Student: Which surface of the target does this nanobody cover? The target is the RelE toxin from Prolixibacteraceae.

Target sequence: MNDVFLLDSFKHDAKRLIKKYRSLKHELEAFISETESKGAQGVALGGGLFKARLAVRSKGKGKSGGMRIVSYQEIILASENNVIYLVAIYDKSEVSSIDSKHINQILKNFGAR

Starting binder: QWQLVESGGGLVQAGGSLRLSCTASGFTFEDYTMGWYRQTAGNEREWVAWILNNGGTNYADSVKGRFTISRDNAKNTVYLQMNSLKPEDTAVYYCTANNRLDFEGSGRRYWGQGTPVTVSS

The two are predicted to dock like this:
């Protein structure tokens, strides 16, 4: 089983987006449960970072419909379990991409880098 | 104080069925994701299934089509129906609960004490 933690940066944006998209809470619950059971999701970006697409029914566009989650996987040596931090969530209709410098600053402030 | 109590484990012949139950108290059950894990001697716990507060489910590949997770929010109970049991399903089965989107709460995962299941050939 993987340990999943939500960083304050993720929580801040998730609270706003849940208010905007009423179904998002359910999609996030599924995403977190999947991450705990199966590990980090989406495309590896390097440096332990992953970017996943999230389908949000209240947006009406499926998984390609513009919601993204950035996570960071810390590998724990001598263990089958990993620690995964949810770092950011963004709506692609609001933001075309997320700045890697911003992500790295979040991780530095948290103490993961 | 929170509590998760598993029941329904026991000895069963291969090809048989068991239904596990887990009754919860001390937290708002309908807000929690419920799940089942299992553990064999000398191994880490293996994920079996989870069920979301809205009823959505998922399963480990090794149990898909044989096991069904369900919940009854009125009874604060999650179930695991285990059909077509195999000797490799022999394990201690643990109930678990979490609510990771409760940003104001503890965010901790709760575990039951486990119920042993033995599948004989």
């Amino acid at each position: 089983m993987n340990d999943v933690f939500l960083l304050d940066s993720f929580k801040h944006d998730a609270k706003r987006l849940i208010k905007k998209y009423r179904s998002l809470k359910h999609e996030l619950e599924a995403f977190i449960s999947e991450t705990e059971s199966k590990g980090a999701q989406g495309v590896a970006l390097g440096g332990g970072l992953f970017k996943a697409r999230l389908a949000v029914r209240s947006k009406g566009k499926g998984k390609s419909g513009g919601m993204r989650i950035v996570s960071y996987q810390e590998i724990i040596l001598a263990s089958e379990n990993n620690v995964i931090y949810l770092v950011a969530i963004y709506d692609k209709s609001e933001v075309s991409s997320i700045d890697s410098k911003h992500i790295n600053q979040i991780l530095k402030n948290f103490g993961a880098r | 104080q929170w509590q998760l109590v598993e029941s329904g484990g026991g000895l069963v012949q291969a090809g048989g069925s068991l239904r596990l139950s887990c009754t919860a108290s001390g937290f708002t059950f309908e807000d929690y994701t419920m799940g089942w894990y299992r553990q064999t001697a000398g191994n880490e716990r293996e994920w079996v299934a989870w069920i979301l507060n809205n009823g959505g489910t998922n399963y480990a590949d090794s149990v898909k089509g044989r096991f069904t997770i369900s919940r009854d929010n009125a009874k604060n109970t999650v179930y695991l129906q285990m059909n077509s049991l195999k000797p490799e399903d022999t394990a201690v089965y643990y109930c678990t609960a979490n609510n990771r989107l409760d940003f104001e709460g503890s965010g901790r995962r709760y575990w039951g004490q486990g119920t042993p299941v033995t599948v004989s050939s």

Tutor: It covers a mostly helical face with both acidic and basic side chains, plus the target's N-terminal stretch. Every structure and effect here comes from a computed prediction, not a measurement. Numbering runs sequentially along each chain rather than by an antibody scheme, and substitutions are always in the binder.

Student: Tell me whether E30S+N98Y+R100H gains or loses affinity for the target.

Tutor: It gains predicted affinity and becomes the working design. In CDR3, Asn98 only grazes target Glu36, whereas Tyr98 hydrogen-bonds to target Ser33. Replacing Arg100 with histidine trades a salt bridge to target Glu36 and a bond to the Val4 backbone for hydrogen bonds to target Glu29 and Glu36. Binder Asn53 loses its bond to target Glu29, and binder Glu104 its salt bridge to target Lys15. CDR1 position 30 has no stable contact either way. No single substitution can take the credit.

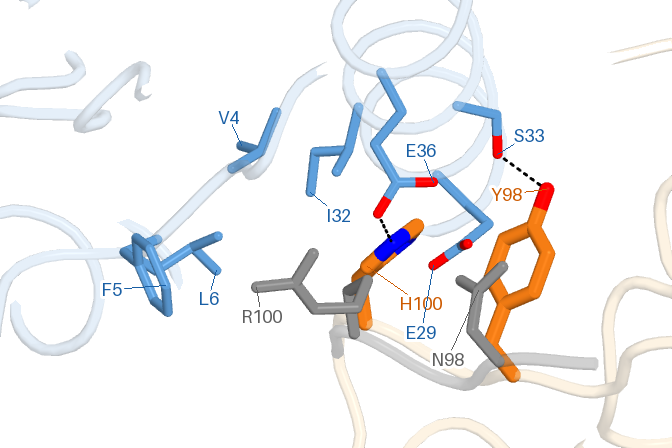
R100H and N98Y near target Glu29, Ser33 and Glu36, with old side chains gray, new ones orange and target residues blue. Throughout, dashed lines are the polar contacts of just the one model drawn; a bond that most other predictions lack is treated as absent in the text.

Student: Does W50L+Y98V+H100Y lose or gain affinity relative to the working design?

Tutor: It loses a great deal of predicted affinity. In the working design, Trp50 of CDR2 and Tyr98 both meet target Ser33, while His100 bonds to target Glu29 and Glu36. The variant cannot be placed reliably, so its new contacts are unknown.

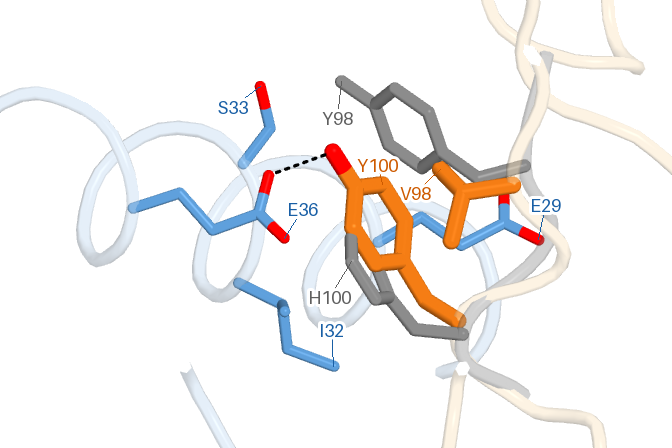
H100Y and Y98V beside target Glu29, Ile32, Ser33 and Glu36.

Student: Does W50Y+F103P make the binder stick better?

Tutor: No, predicted binding is far worse, with no dependable placement. A smaller ring replaces Trp50 at target Ser33, and CDR3 loses the phenyl ring lying against target Leu6, Lys11 and Lys15. Proline may also distort the loop.

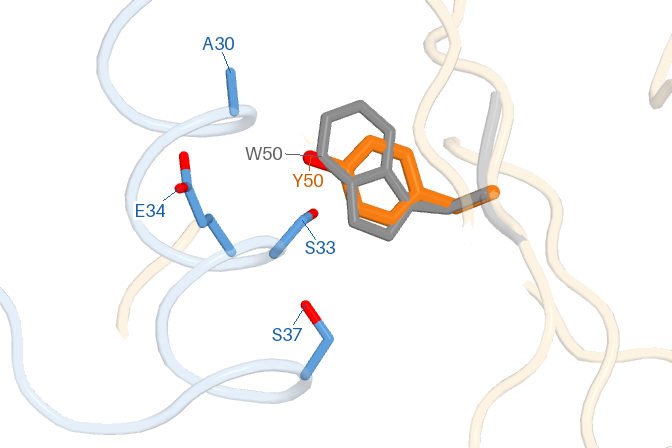
W50Y, overlaid on the earlier pose, near target Ser33 and Ser37.

Student: Tell me whether T33I+L101P+F103Y gains or loses affinity.

Tutor: It loses heavily in the prediction, and its position is uncertain. Thr33 in CDR1 only skims the target beforehand, but Leu101 in CDR3 rests against target Lys25, Leu28 and Glu29. Proline could spoil that fit, though the isoleucine or the added hydroxyl at 103 may also contribute.

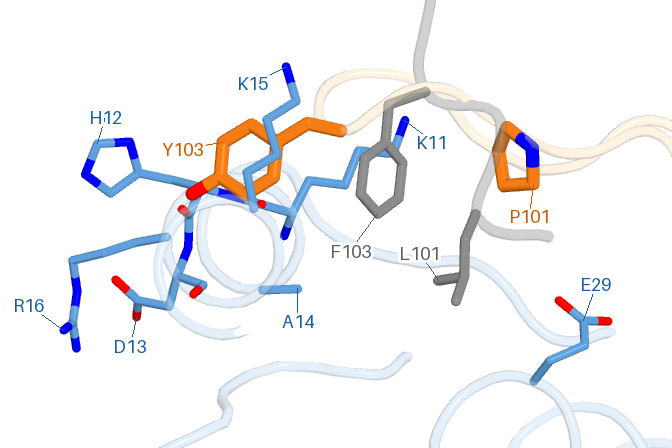
L101P and F103Y, overlaid on the earlier pose, near target Lys11, Lys15 and Glu29.

Student: Does W50L+N54G lose or gain against the working design?

Tutor: It loses much of its expected affinity and has no trustworthy pose. Asn54 in CDR2 only brushes target His26, so losing Trp50's packing on target Ser33 is a plausible cause, although glycine could also loosen the loop.

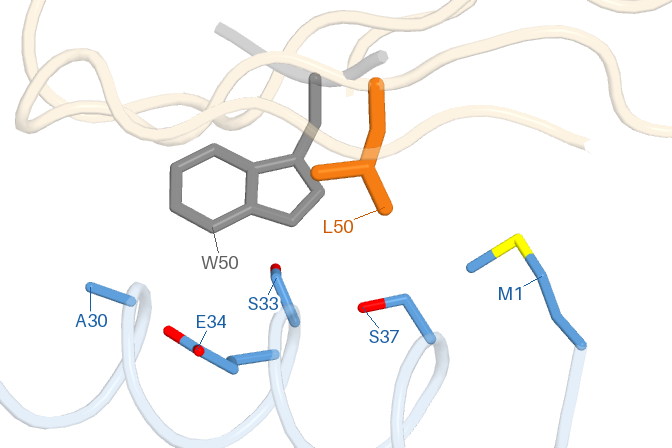
W50L among target Met1, Ser33, Glu34 and Ser37.

Student: Does W50L alone make the binder stick better?

Tutor: No, it makes modelled binding worse. Leucine scarcely reaches target Met1, Ser33 and Ser37, suggesting that it cannot cover the helix as the broad indole does. Binder Trp47 also loses its packing on target Lys38, and binder Phe103 on target Leu6. The drop is milder than with N54G included, so the glycine seems to add harm.

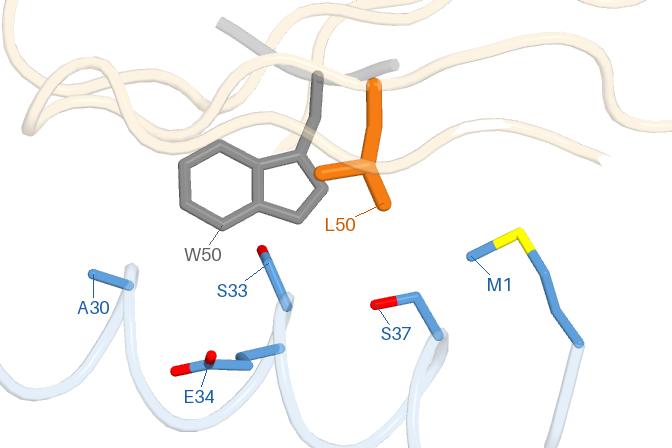
W50L facing target Ala30, Ser33 and Ser37.

Student: Tell me whether R109S gains or loses affinity.

Tutor: It loses predicted affinity sharply. Arg109 in CDR3 lies against target Met1 and forms a salt bridge with target Glu36. The variant has no reliable pose, but short, neutral serine probably cannot supply either interaction.

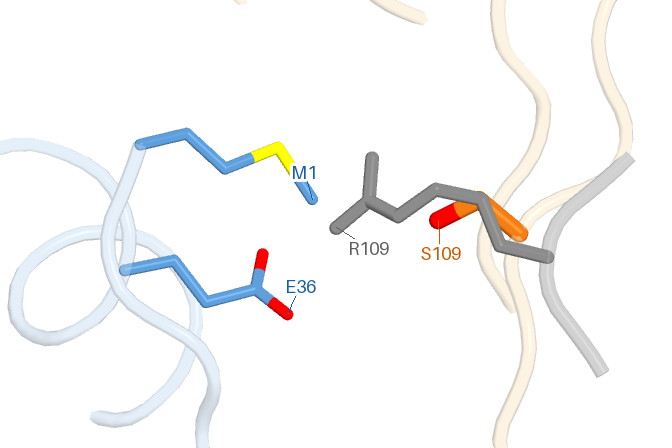
R109S, overlaid on the earlier pose, with target Met1 and Glu36.

Student: Does H100Y lose or gain relative to the working design?

Tutor: Neither: computed affinity is about the same, and His100 stays. Tyrosine keeps the packing on target Ile32 and a hydrogen bond to Glu36, but drops the contacts with target Glu29. A new bond from framework Tyr37 to target Glu36 may compensate.

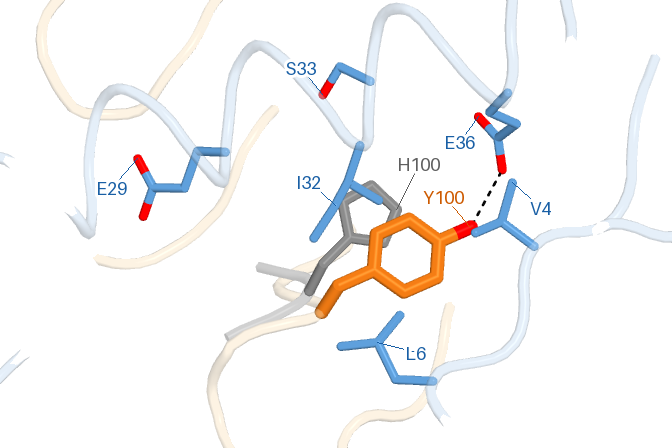
H100Y near target Glu29, Ile32 and Glu36.

Student: Does Y98E+H100Y make the binder stick better?

Tutor: No, predicted binding is much worse, without a settled pose. Since H100Y alone is tolerated, Y98E looks responsible, at least in this pairing. It removes the tyrosine that bonds to target Ser33 and puts a negative charge near an acidic helix, which probably repels it.

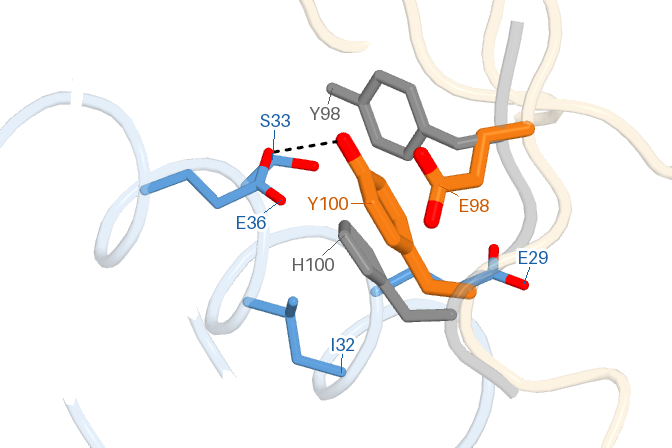
H100Y and Y98E with target Glu29, Ser33 and Glu36.

Student: Tell me whether L52R+N58A gains or loses affinity.

Tutor: It is predicted to lose a lot. In CDR2, Leu52 sits against target Glu29 and Ala30, while Asn58 lightly touches target Glu34 and Lys38. Arginine might seem suited to an acidic surface, but it may fit poorly here. With no credible placement, neither substitution can be singled out.

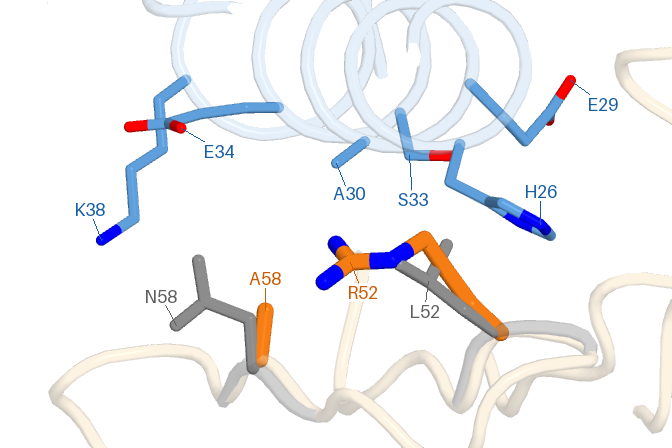
L52R and N58A, overlaid on the earlier pose, near target Glu29, Ala30, Glu34 and Lys38.

Student: Does N53S lose or gain against the working design?

Tutor: It gains predicted affinity and is carried forward. Asn53 in CDR2 merely grazes target His26, whereas Ser53 hydrogen-bonds to target Glu29 through both backbone and side chain. Binder Thr33 also bonds to that glutamate as His100 lets go of it, and binder Glu104 regains its salt bridge with target Lys15. The smaller serine seems to let the carboxylate settle between CDR1 and CDR2.

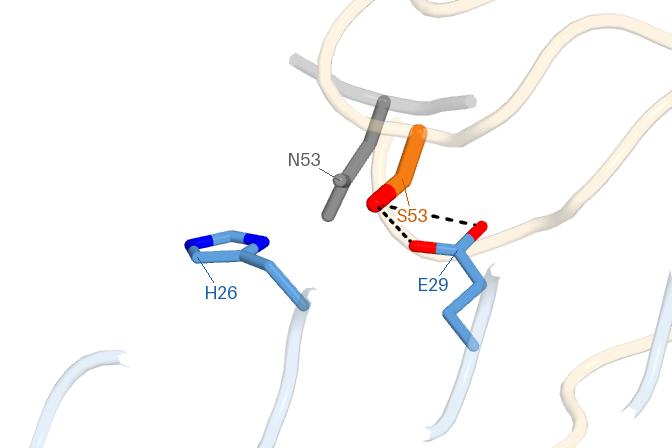
N53S beside target His26 and Glu29.

Student: With Ser53 in place, does W50L make the binder stick better?

Tutor: No, modelled binding is far worse. Here Trp50 packs against target Ser33 and Glu34 and hydrogen-bonds to the Ser33 backbone and Ser37. Leucine has no side-chain donor and only skims target Met1 and Ser33. Framework Tyr37 and Glu44 lose contacts too. Tryptophan's fuller role in this background may explain the larger penalty.

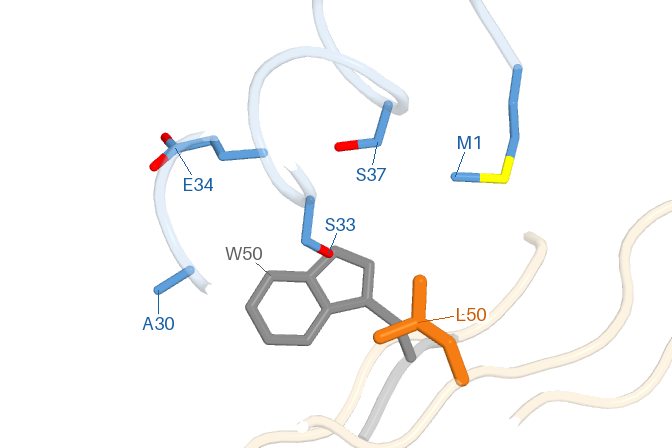
W50L alongside target Ser33, Glu34 and Ser37.

Student: Tell me whether F103Q gains or loses affinity.

Tutor: It loses predicted affinity. Phe103 nestles among target Leu6, Lys11, Ala14 and Lys15, while glutamine hardly reaches Lys15, and binder Glu104's salt bridge disappears. Lysines have long hydrocarbon stems, so this patch probably suits a nonpolar ring better than a polar amide.

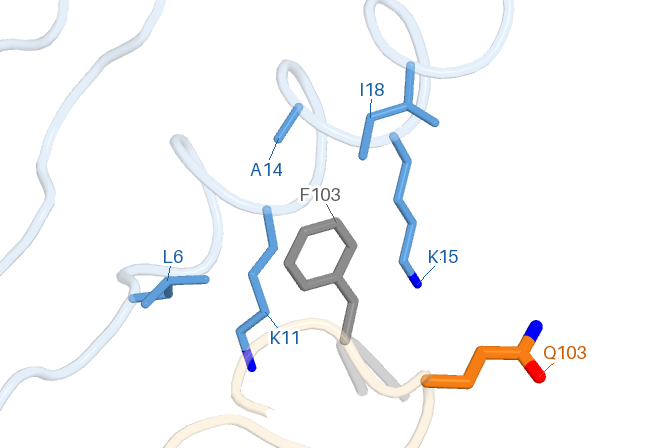
F103Q among target Leu6, Lys11, Ala14, Lys15 and Ile18.

Student: Does S53L+R109Q lose or gain relative to the working design?

Tutor: It loses greatly in computed affinity and cannot be positioned with confidence. Leucine lacks the hydroxyl that bonds to target Glu29, and glutamine lacks the charge that pairs with target Glu36. Either loss could matter.

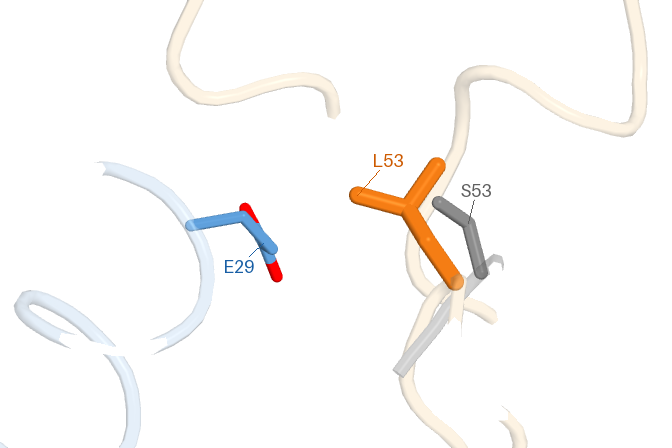
S53L next to target Glu29.

Student: Does N58F+H100R+L101V make the binder stick better?

Tutor: No, expected binding is much worse, with no clear pose. Phenylalanine cannot reproduce Asn58's hydrogen bond to target Glu34, and valine has less reach than Leu101 toward target Lys25 and Leu28. Arginine also replaces His100 at target Ile32 and Glu36, so the effects cannot be separated.

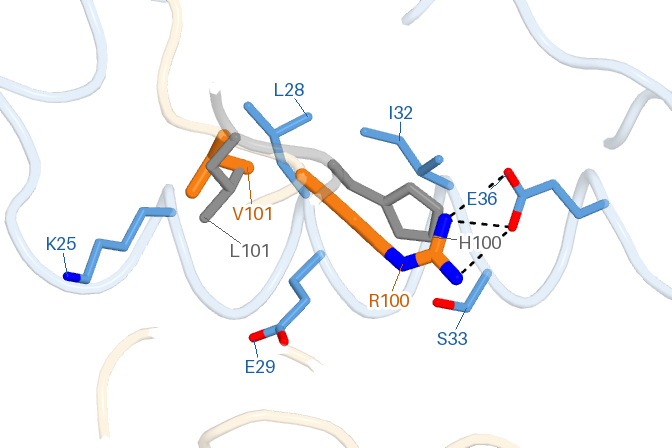
H100R and L101V near target Lys25, Leu28, Ile32 and Glu36.

Student: Tell me whether H100A gains or loses affinity.

Tutor: Neither; predicted affinity is essentially unchanged, so the working design stands. Alanine still touches target Ile32 but gives up the contacts with target Glu36, against which binder Tyr98 now packs. Histidine's hydrogen bond appears dispensable here.

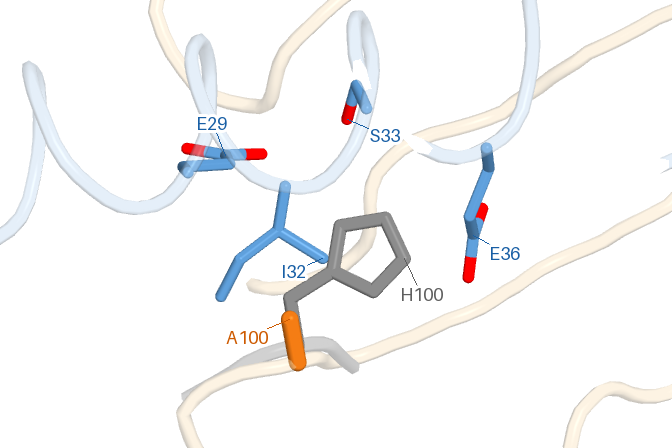
H100A with target Glu29, Ile32, Ser33 and Glu36.

Student: Does L101D lose or gain against the working design?

Tutor: It loses by a wide margin in the prediction. Aspartate makes a salt bridge with target Lys25, but leucine's packing on target Leu28 is gone, as is binder His100's bond to target Glu36. The ion pair probably cannot repay the lost nonpolar contact, especially with acidic target Glu29 nearby.

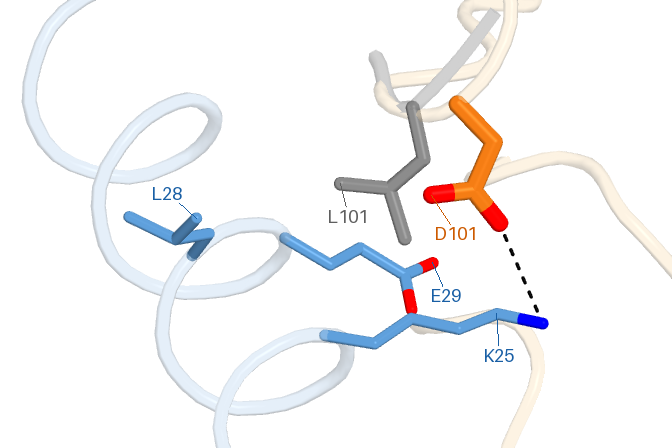
L101D beside target Lys25, Leu28 and Glu29.

Student: Does Y98N+H100R make the binder stick better?

Tutor: Yes, it improves predicted binding, and both substitutions are kept. Arg100 retains the packing on target Ile32 and replaces histidine's hydrogen bond to target Glu36 with a salt bridge. Binder position 98 only brushes that glutamate before and after, while Leu101 gains contact with target Glu29. The charge pairing is a plausible reason, though neither substitution is isolated.

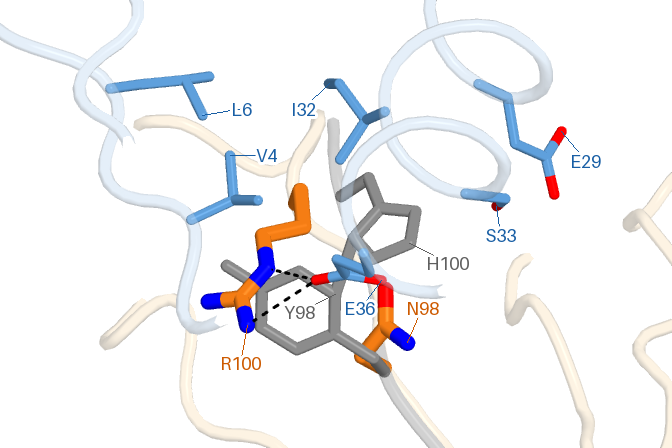
H100R and Y98N near target Glu29, Ile32, Ser33 and Glu36.

Student: Which design is best overall?

Tutor: The one with that pair of substitutions: QWQLVESGGGLVQAGGSLRLSCTASGFTFSDYTMGWYRQTAGNEREWVAWILSNGGTNYADSVKGRFTISRDNAKNTVYLQMNSLKPEDTAVYYCTANNRLDFEGSGRRYWGQGTPVTVSS

Positions 98 and 100 are back to their starting residues, so it differs from the start only by E30S+N53S. Its predicted binding is far better, and its modelled interface is confident. N53S has support as a single substitution, while the contacts do not explain any contribution from E30S.

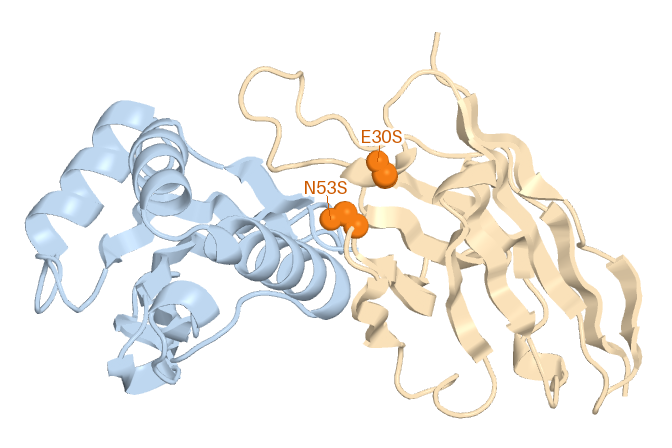
The whole final complex, with the target pale blue, the binder pale orange and the side chains that differ from the start as orange spheres.

Student: What does this target want from a binder?

Tutor: Along the target's acidic helix, the predictions favor hydrogen-bond donors and positive charges. A small serine at binder position 53, joined by Thr33, engages target Glu29, and binder Arg109 pairs with target Glu36. Position 100 is more forgiving: histidine, tyrosine and alanine perform similarly where compared, and arginine does better than histidine when accompanied by Asn98.

They also favor substantial nonpolar side chains: binder Trp50 over target Ser33 and Ser37, Leu101 against target Lys25 and Leu28, and Phe103 in the patch around target Leu6 and Ala14. Binder Leu52 and Asn58 seem worth keeping, though they are only changed in combinations.

They disfavor shrinking Trp50, removing Arg109's charge, or putting polar side chains at 101 or 103, even when a new salt bridge results. Glutamate at 98 and prolines at 101 or 103 also look risky, on the weaker evidence of combined substitutions.